Client: An arginine on a helix of my target, an aminopeptidase from a Gammaproteobacteria bacterium, sits among side chains from two helices of my 80-residue minibinder.

The target is: MRPDKAKVVDEIWDQERIRSFLDKAPMGEEADPDYSVLLYAYRSMRPDDFRGFLDMFCKQGRNLNARSNTGLTLLQTIAHHRKAAEFRSIIEGALA

My starting binder is: SEEEAKRLIELIKDELEDMLELLKEYKVEKKIIKATRKIVEKKLEKAIKKGGKLKDLYKVHNFVDNLFAALVKKYVEPQQ

Consultant: That arginine is R43. The binder's L8 and L11 on helix 1 and Y58 on helix 3 rest against it, while H61 and N62 hydrogen-bond to it. The binder's D14, E15, D18 and F68 meet a target loop running from H80 to K83. Every structure and binding outcome here is predicted, and none is measured.

Client: What are R7I, L8F, Y58F and F68T together likely to do to binding?

Consultant: Likely diminish it greatly. In the starting binder, our current lead, R7 hydrogen-bonds to the backbone of target S44, L8 and Y58 flank target R43, and F68 lies against target H80 and H81. The variant has no reliable placement, and I can't single out one swap.

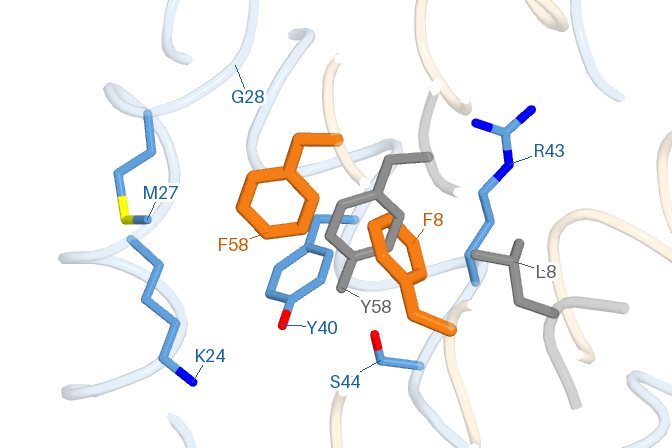
Binder swaps Y58F and L8F near target Y40, R43 and S44, with old side chains gray, new ones orange and target residues blue. Dashes in these pictures mark polar contacts in a single prediction; the text goes by what most predictions agree on, which may be fewer bonds.

Client: Could L11Y weaken the interaction with the target?

Consultant: Yes, it likely weakens it. The binder's L11 nestles against target Y42 and R43, and with tyrosine no clear binding arrangement emerges. The larger, hydroxyl-bearing ring may fit that space poorly.

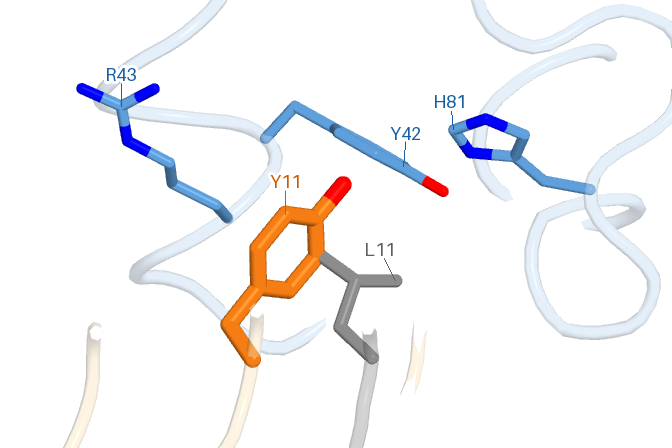
Binder swap L11Y with target Y42, R43 and H81.

Client: Would you expect E29S to help this binder engage the target?

Consultant: No, predicted engagement seems about the same. The binder shifts its position, but neither glutamate nor serine at this loop site keeps in contact with the target. The swap isn't carried forward.

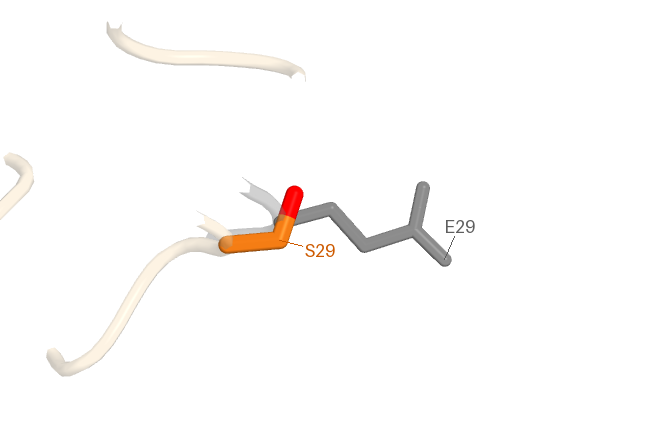
Binder swap E29S, with no target residue close enough to draw.

Client: Is the Y58D variant a stronger binder than the current lead?

Consultant: No, it's predicted to be weaker. The binder's Y58 lies against target Y40 and R43, whereas the aspartate variant can't be placed with confidence. An acid near arginine sounds attractive, but a short carboxylate probably can't replace the broad surface of a ring.

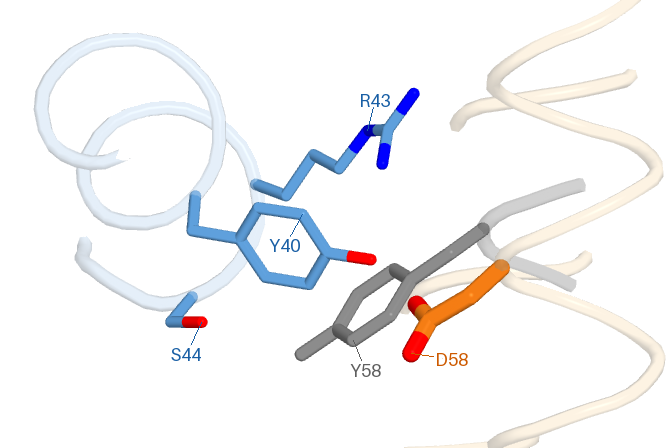
Binder swap Y58D with target Y40, R43 and S44.

Client: Is binding better after E15L, D18A, D65L and A69Y, or not?

Consultant: Not. It's predicted to be far worse, with no dependable docking. In the current lead, E15 hydrogen-bonds to target H81 and D18 to the backbone of target R82. On helix 3, D65 rests on target T77 and A69 grazes target T70 and L72. Losing those hydrogen bonds may hurt, though the swaps can't be judged separately here.

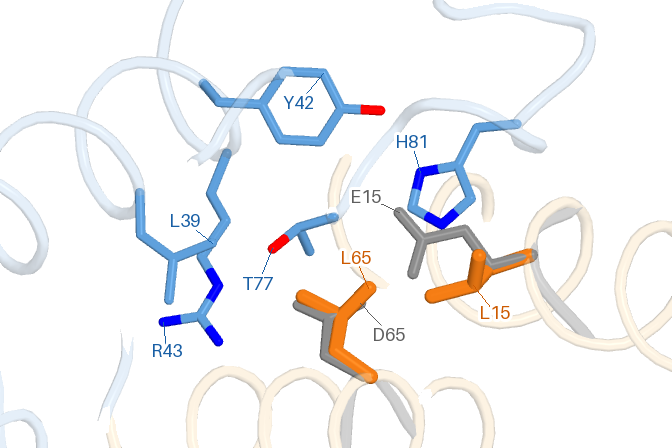
Binder swaps D65L and E15L, overlaid on the earlier design's pose, with target Y42, T77 and H81.

Client: Should I prioritize E15R when choosing which binders to make?

Consultant: No, deprioritize it; predicted binding falls. The binder's E15 both touches and hydrogen-bonds to target H81, and the arginine variant finds no convincing position. Reversing the charge plausibly suits this target loop badly, since it already carries R82 and K83.

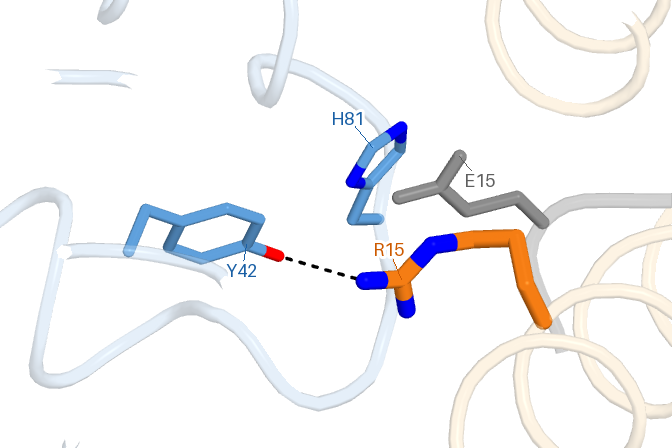
Binder swap E15R with target Y42 and H81.

Client: What's L8Y likely to do to binding?

Consultant: Likely diminish it. The binder's L8 leans on target R43, and with tyrosine the complex is uncertain. Arginine has a hydrocarbon stem that leucine can cover, and a bulkier ring may be harder to accommodate here.

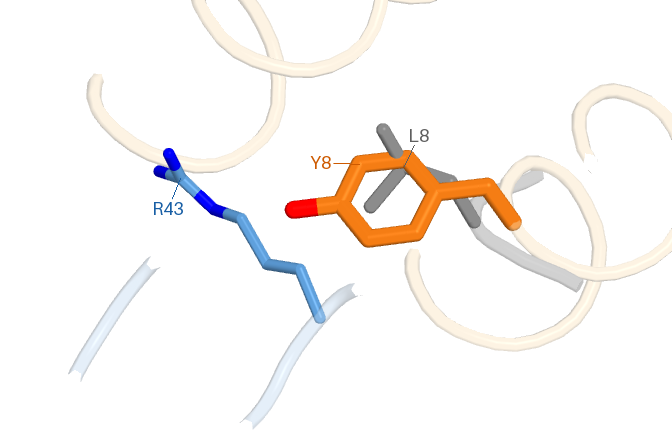
Binder swap L8Y, overlaid on the earlier design's pose, with target R43.

Client: Could S1A weaken the interaction?

Consultant: Yes, it likely does. S1, at the binder's tip, has no lasting contact with the target, yet the alanine variant lacks a reliable placement. The contacts don't explain this result.

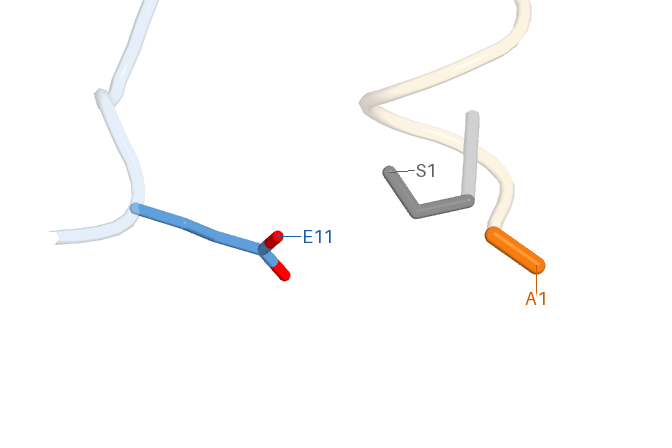
Binder swap S1A with target E11.

Client: Would you expect N66R to help the binder engage?

Consultant: No, it should hinder engagement. N66, on binder helix 3, only brushes target T70, and the variant has no well-defined docking. A long, charged side chain may be awkward at this edge, but so faint a contact offers little evidence.

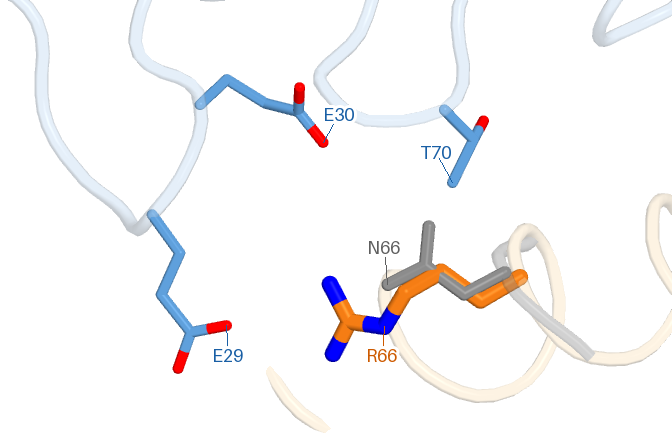
Binder swap N66R with target E29, E30 and T70.

Client: Is the E4Y variant a stronger binder than the current lead?

Consultant: No, it's expected to be weaker. E4, early in binder helix 1, just reaches target W13 and R17, and where tyrosine would sit is unresolved. Those light contacts don't account for the loss.

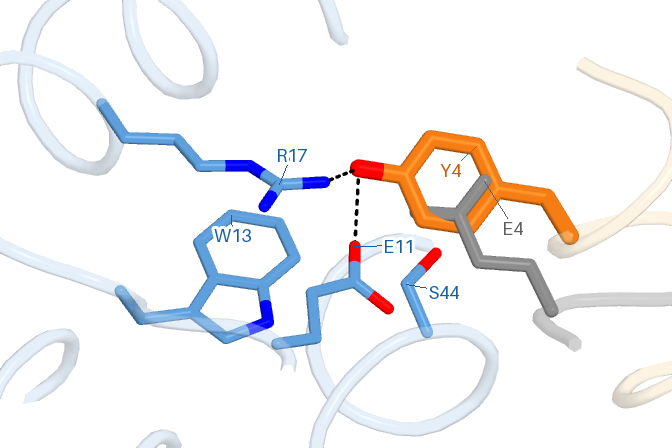
Binder swap E4Y with target E11, W13, R17 and S44.

Client: Is binding better after L11I, or not?

Consultant: It's predicted to be worse. Leucine's fit against target Y42 and R43 gives way to an uncertain complex. Isoleucine is the same size but branches closer to the backbone. Since tyrosine also loses ground, I infer that this position depends on leucine's shape.

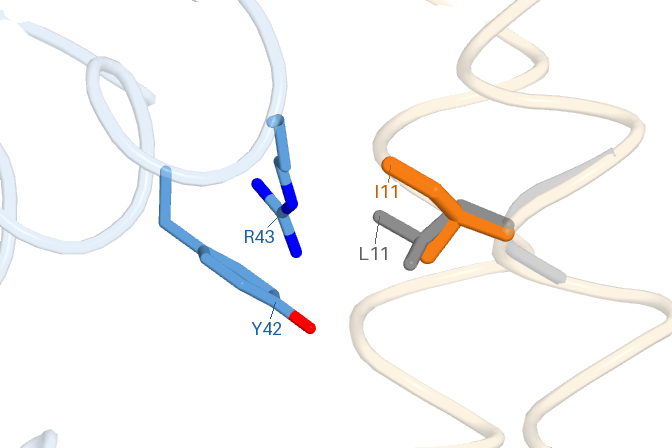
Binder swap L11I, overlaid on the earlier design's pose, with target Y42 and R43.

Client: Should I prioritize a variant with E3H, R7Y, F68S and A69I?

Consultant: No particular reason; predicted binding is about unchanged. The binder shifts, and H3 meets target D10, where E3 has no steady partner. Y7 trades arginine's hydrogen bond to target S44 for one to the M45 backbone, and lies along target R43 through R46. I69 settles against target L72, but S68 only skims target H81, giving up phenylalanine's packing.

Elsewhere, binder E15 gains a hydrogen bond to target Y42. Target K83 moves its salt bridge from binder D14 to D18, which also bonds to its backbone. Gains and losses may cancel, and the starting design remains the current lead.

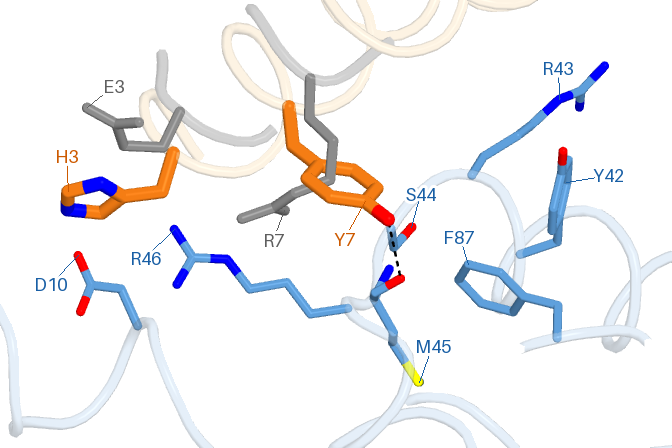
Binder swaps R7Y and E3H with target D10, R43, S44, M45 and R46.

Client: What's F68R likely to do to binding?

Consultant: Likely diminish it. The binder's F68 sets its ring against target H80 and H81, while the arginine variant has no trustworthy position. It may suffer both from losing that ring and from bringing positive charge toward a basic loop.

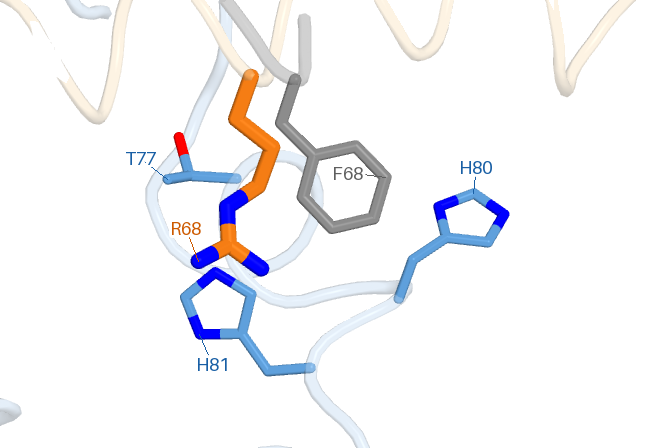
Binder swap F68R with target T77, H80 and H81.

Client: Could A69V weaken the interaction with the target?

Consultant: Yes, it likely weakens it. The binder's A69 makes glancing contact with target T70 and L72, and valine leaves the docking unclear. Simple crowding is a doubtful explanation, because the larger isoleucine fits here when other swaps accompany it.

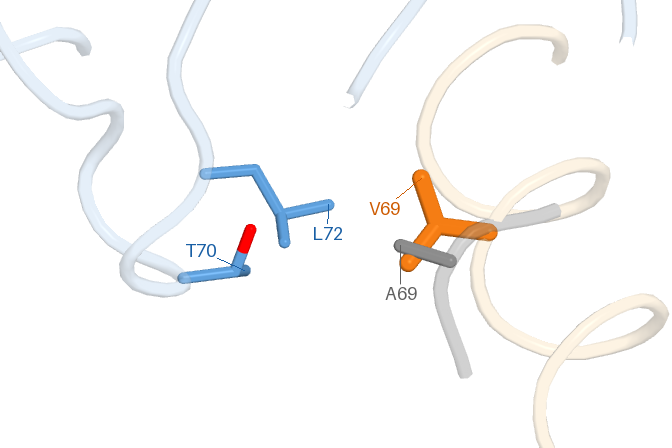
Binder swap A69V with target T70 and L72.

Client: Would you expect E15Y to help this binder engage the target?

Consultant: No, it should hinder engagement. Glutamate's hydrogen bond to target H81 goes, and no reliable arrangement replaces it. With arginine also unfavorable, and leucine part of a losing combination, this binder position appears to prefer a carboxylate.

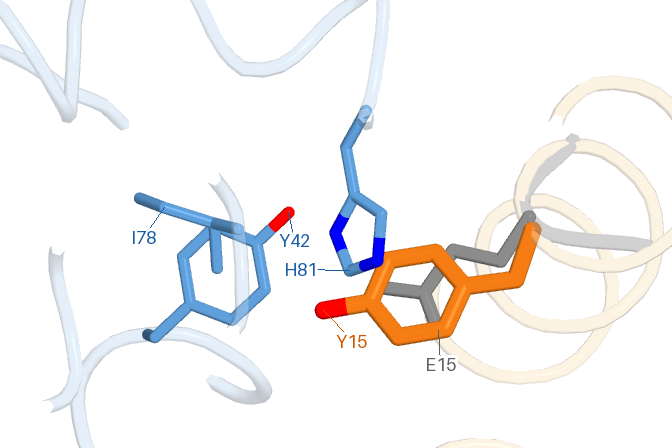
Binder swap E15Y, overlaid on the earlier design's pose, with target Y42, I78 and H81.

Client: Is the L22Q variant a stronger binder than the current lead?

Consultant: No, it's modelled as weaker. L22, on binder helix 1, scarcely meets target H80, and the glutamine variant can't be placed securely. Leucine might support the binder's own fold, but the target contacts don't settle that.

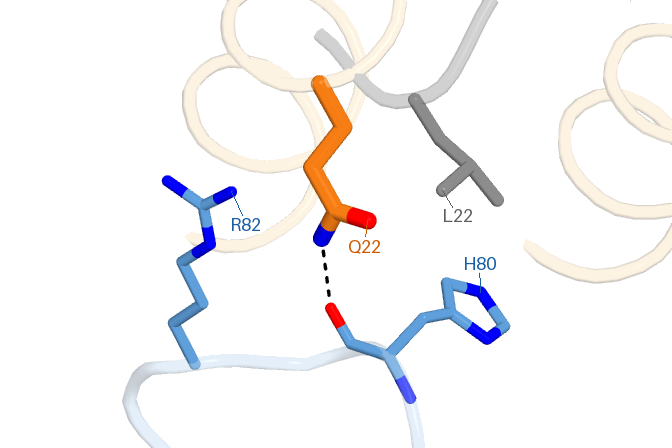
Binder swap L22Q with target H80 and R82.

Client: Is binding better after E3N, E4R, N62D and D65E, or not?

Consultant: Far better, the prediction says, and this becomes the current lead. At binder position 62, a hydrogen bond to target R43 becomes a salt bridge. Position 65 moves from resting on target T77 to touching and hydrogen-bonding with target H81. N3 now grazes target D10, while R4 comes close to target R17, a normally unfavorable meeting of like charges.

The binder also shifts. Its E15 hydrogen-bonds to target Y42 instead of H81, D18 adds a bond to the backbone of target K83, and V76 meets target H80. Pairing an acid with R43 is an appealing explanation, but no swap can take the credit alone.

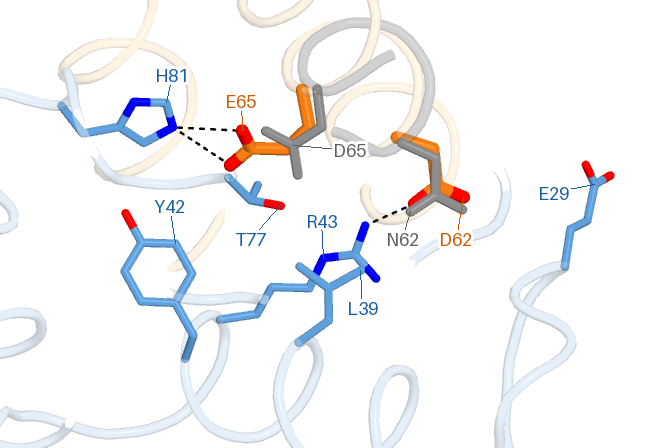
Binder swaps D65E and N62D with target R43, T77 and H81.

Client: Should I prioritize adding R7F?

Consultant: Yes, prioritize it; predicted binding rises. In the current lead, R7 only skims target D10 and the stretch from R43 to R46. Phenylalanine lies against target R43, S44, M45 and R46, much as tyrosine does in the earlier combination, suggesting that a flat ring suits this surface. Binder N3 also gains a hydrogen bond to the backbone of target V9. The swap is kept.

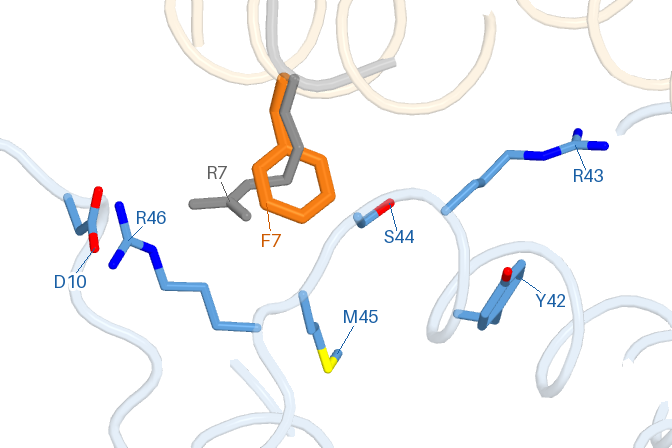
Binder swap R7F with target R43, S44, M45 and R46.

Client: What's E65L likely to do to binding?

Consultant: Likely enhance it, so it joins the current lead. Binder position 65 gives up its hydrogen bond to target H81 and rests against target T77. Binder E15 regains its bond to H81, while N3 loses its bond to target V9. Leucine may suit threonine's methyl group and leave the histidine free for E15. The same leucine appears in an earlier variant with far worse predicted binding, so a poor combination doesn't condemn each of its members.

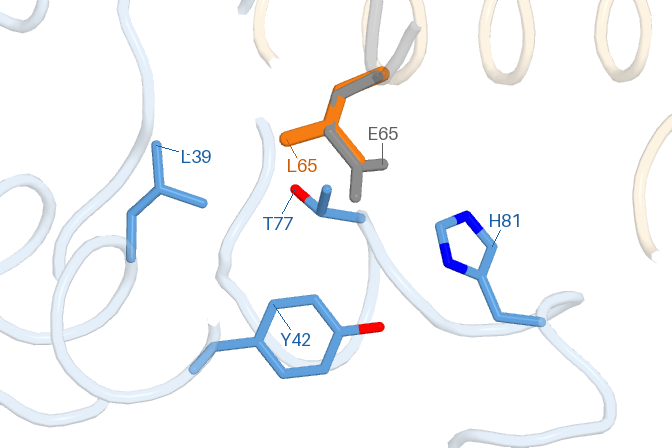
Binder swap E65L with target L39, Y42, T77 and H81.

Client: Which design comes out best overall?

Consultant: The one carrying E3N, E4R, R7F, N62D and D65L relative to the start. Its predicted binding is far better, and its interface is modelled with confidence.

Its sequence is: SENRAKFLIELIKDELEDMLELLKEYKVEKKIIKATRKIVEKKLEKAIKKGGKLKDLYKVHDFVLNLFAALVKKYVEPQQ

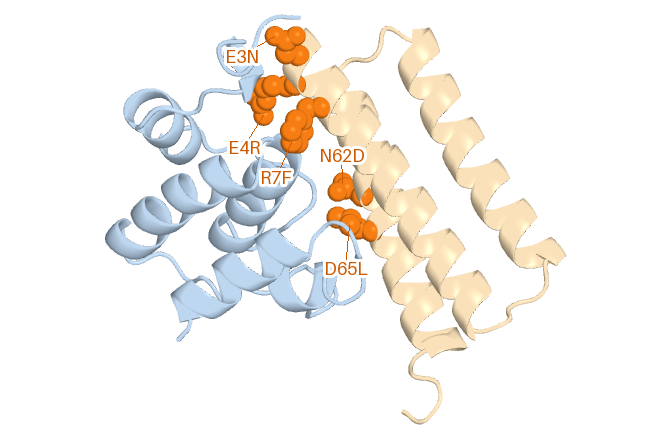
The whole final complex, with the target pale blue, the binder pale orange and side chains that differ from the start as orange spheres.

Client: What does this target want from a binder?

Consultant: Around target R43, the predictions favor close packing combined with polar partners. That means binder leucines at 8 and 11, tyrosine at 58, a hydrogen-bonding histidine at 61, and phenylalanine at 7 covering target R43 through R46. The best design also has D62 forming a salt bridge with target R43 and R4 hydrogen-bonding to target S44, though neither swap is assessed alone.

Along the target's H80 to K83 loop, they favor acids on binder helix 1: E15 bonding to target Y42 and H81, D18 holding the loop's backbone and K83, and E25 pairing with target R82. From binder helix 3 they favor nonpolar side chains, with L65 on target T77, F68 against both target histidines, and V72 and V76 on target H80.

They disfavor tyrosine at binder positions 4, 8, 11 or 15, isoleucine at 11, aspartate at 58, and arginine at 15, 66 or 68. The margins deserve care too, since S1A, L22Q and A69V each lower predicted binding at positions with little or no target contact.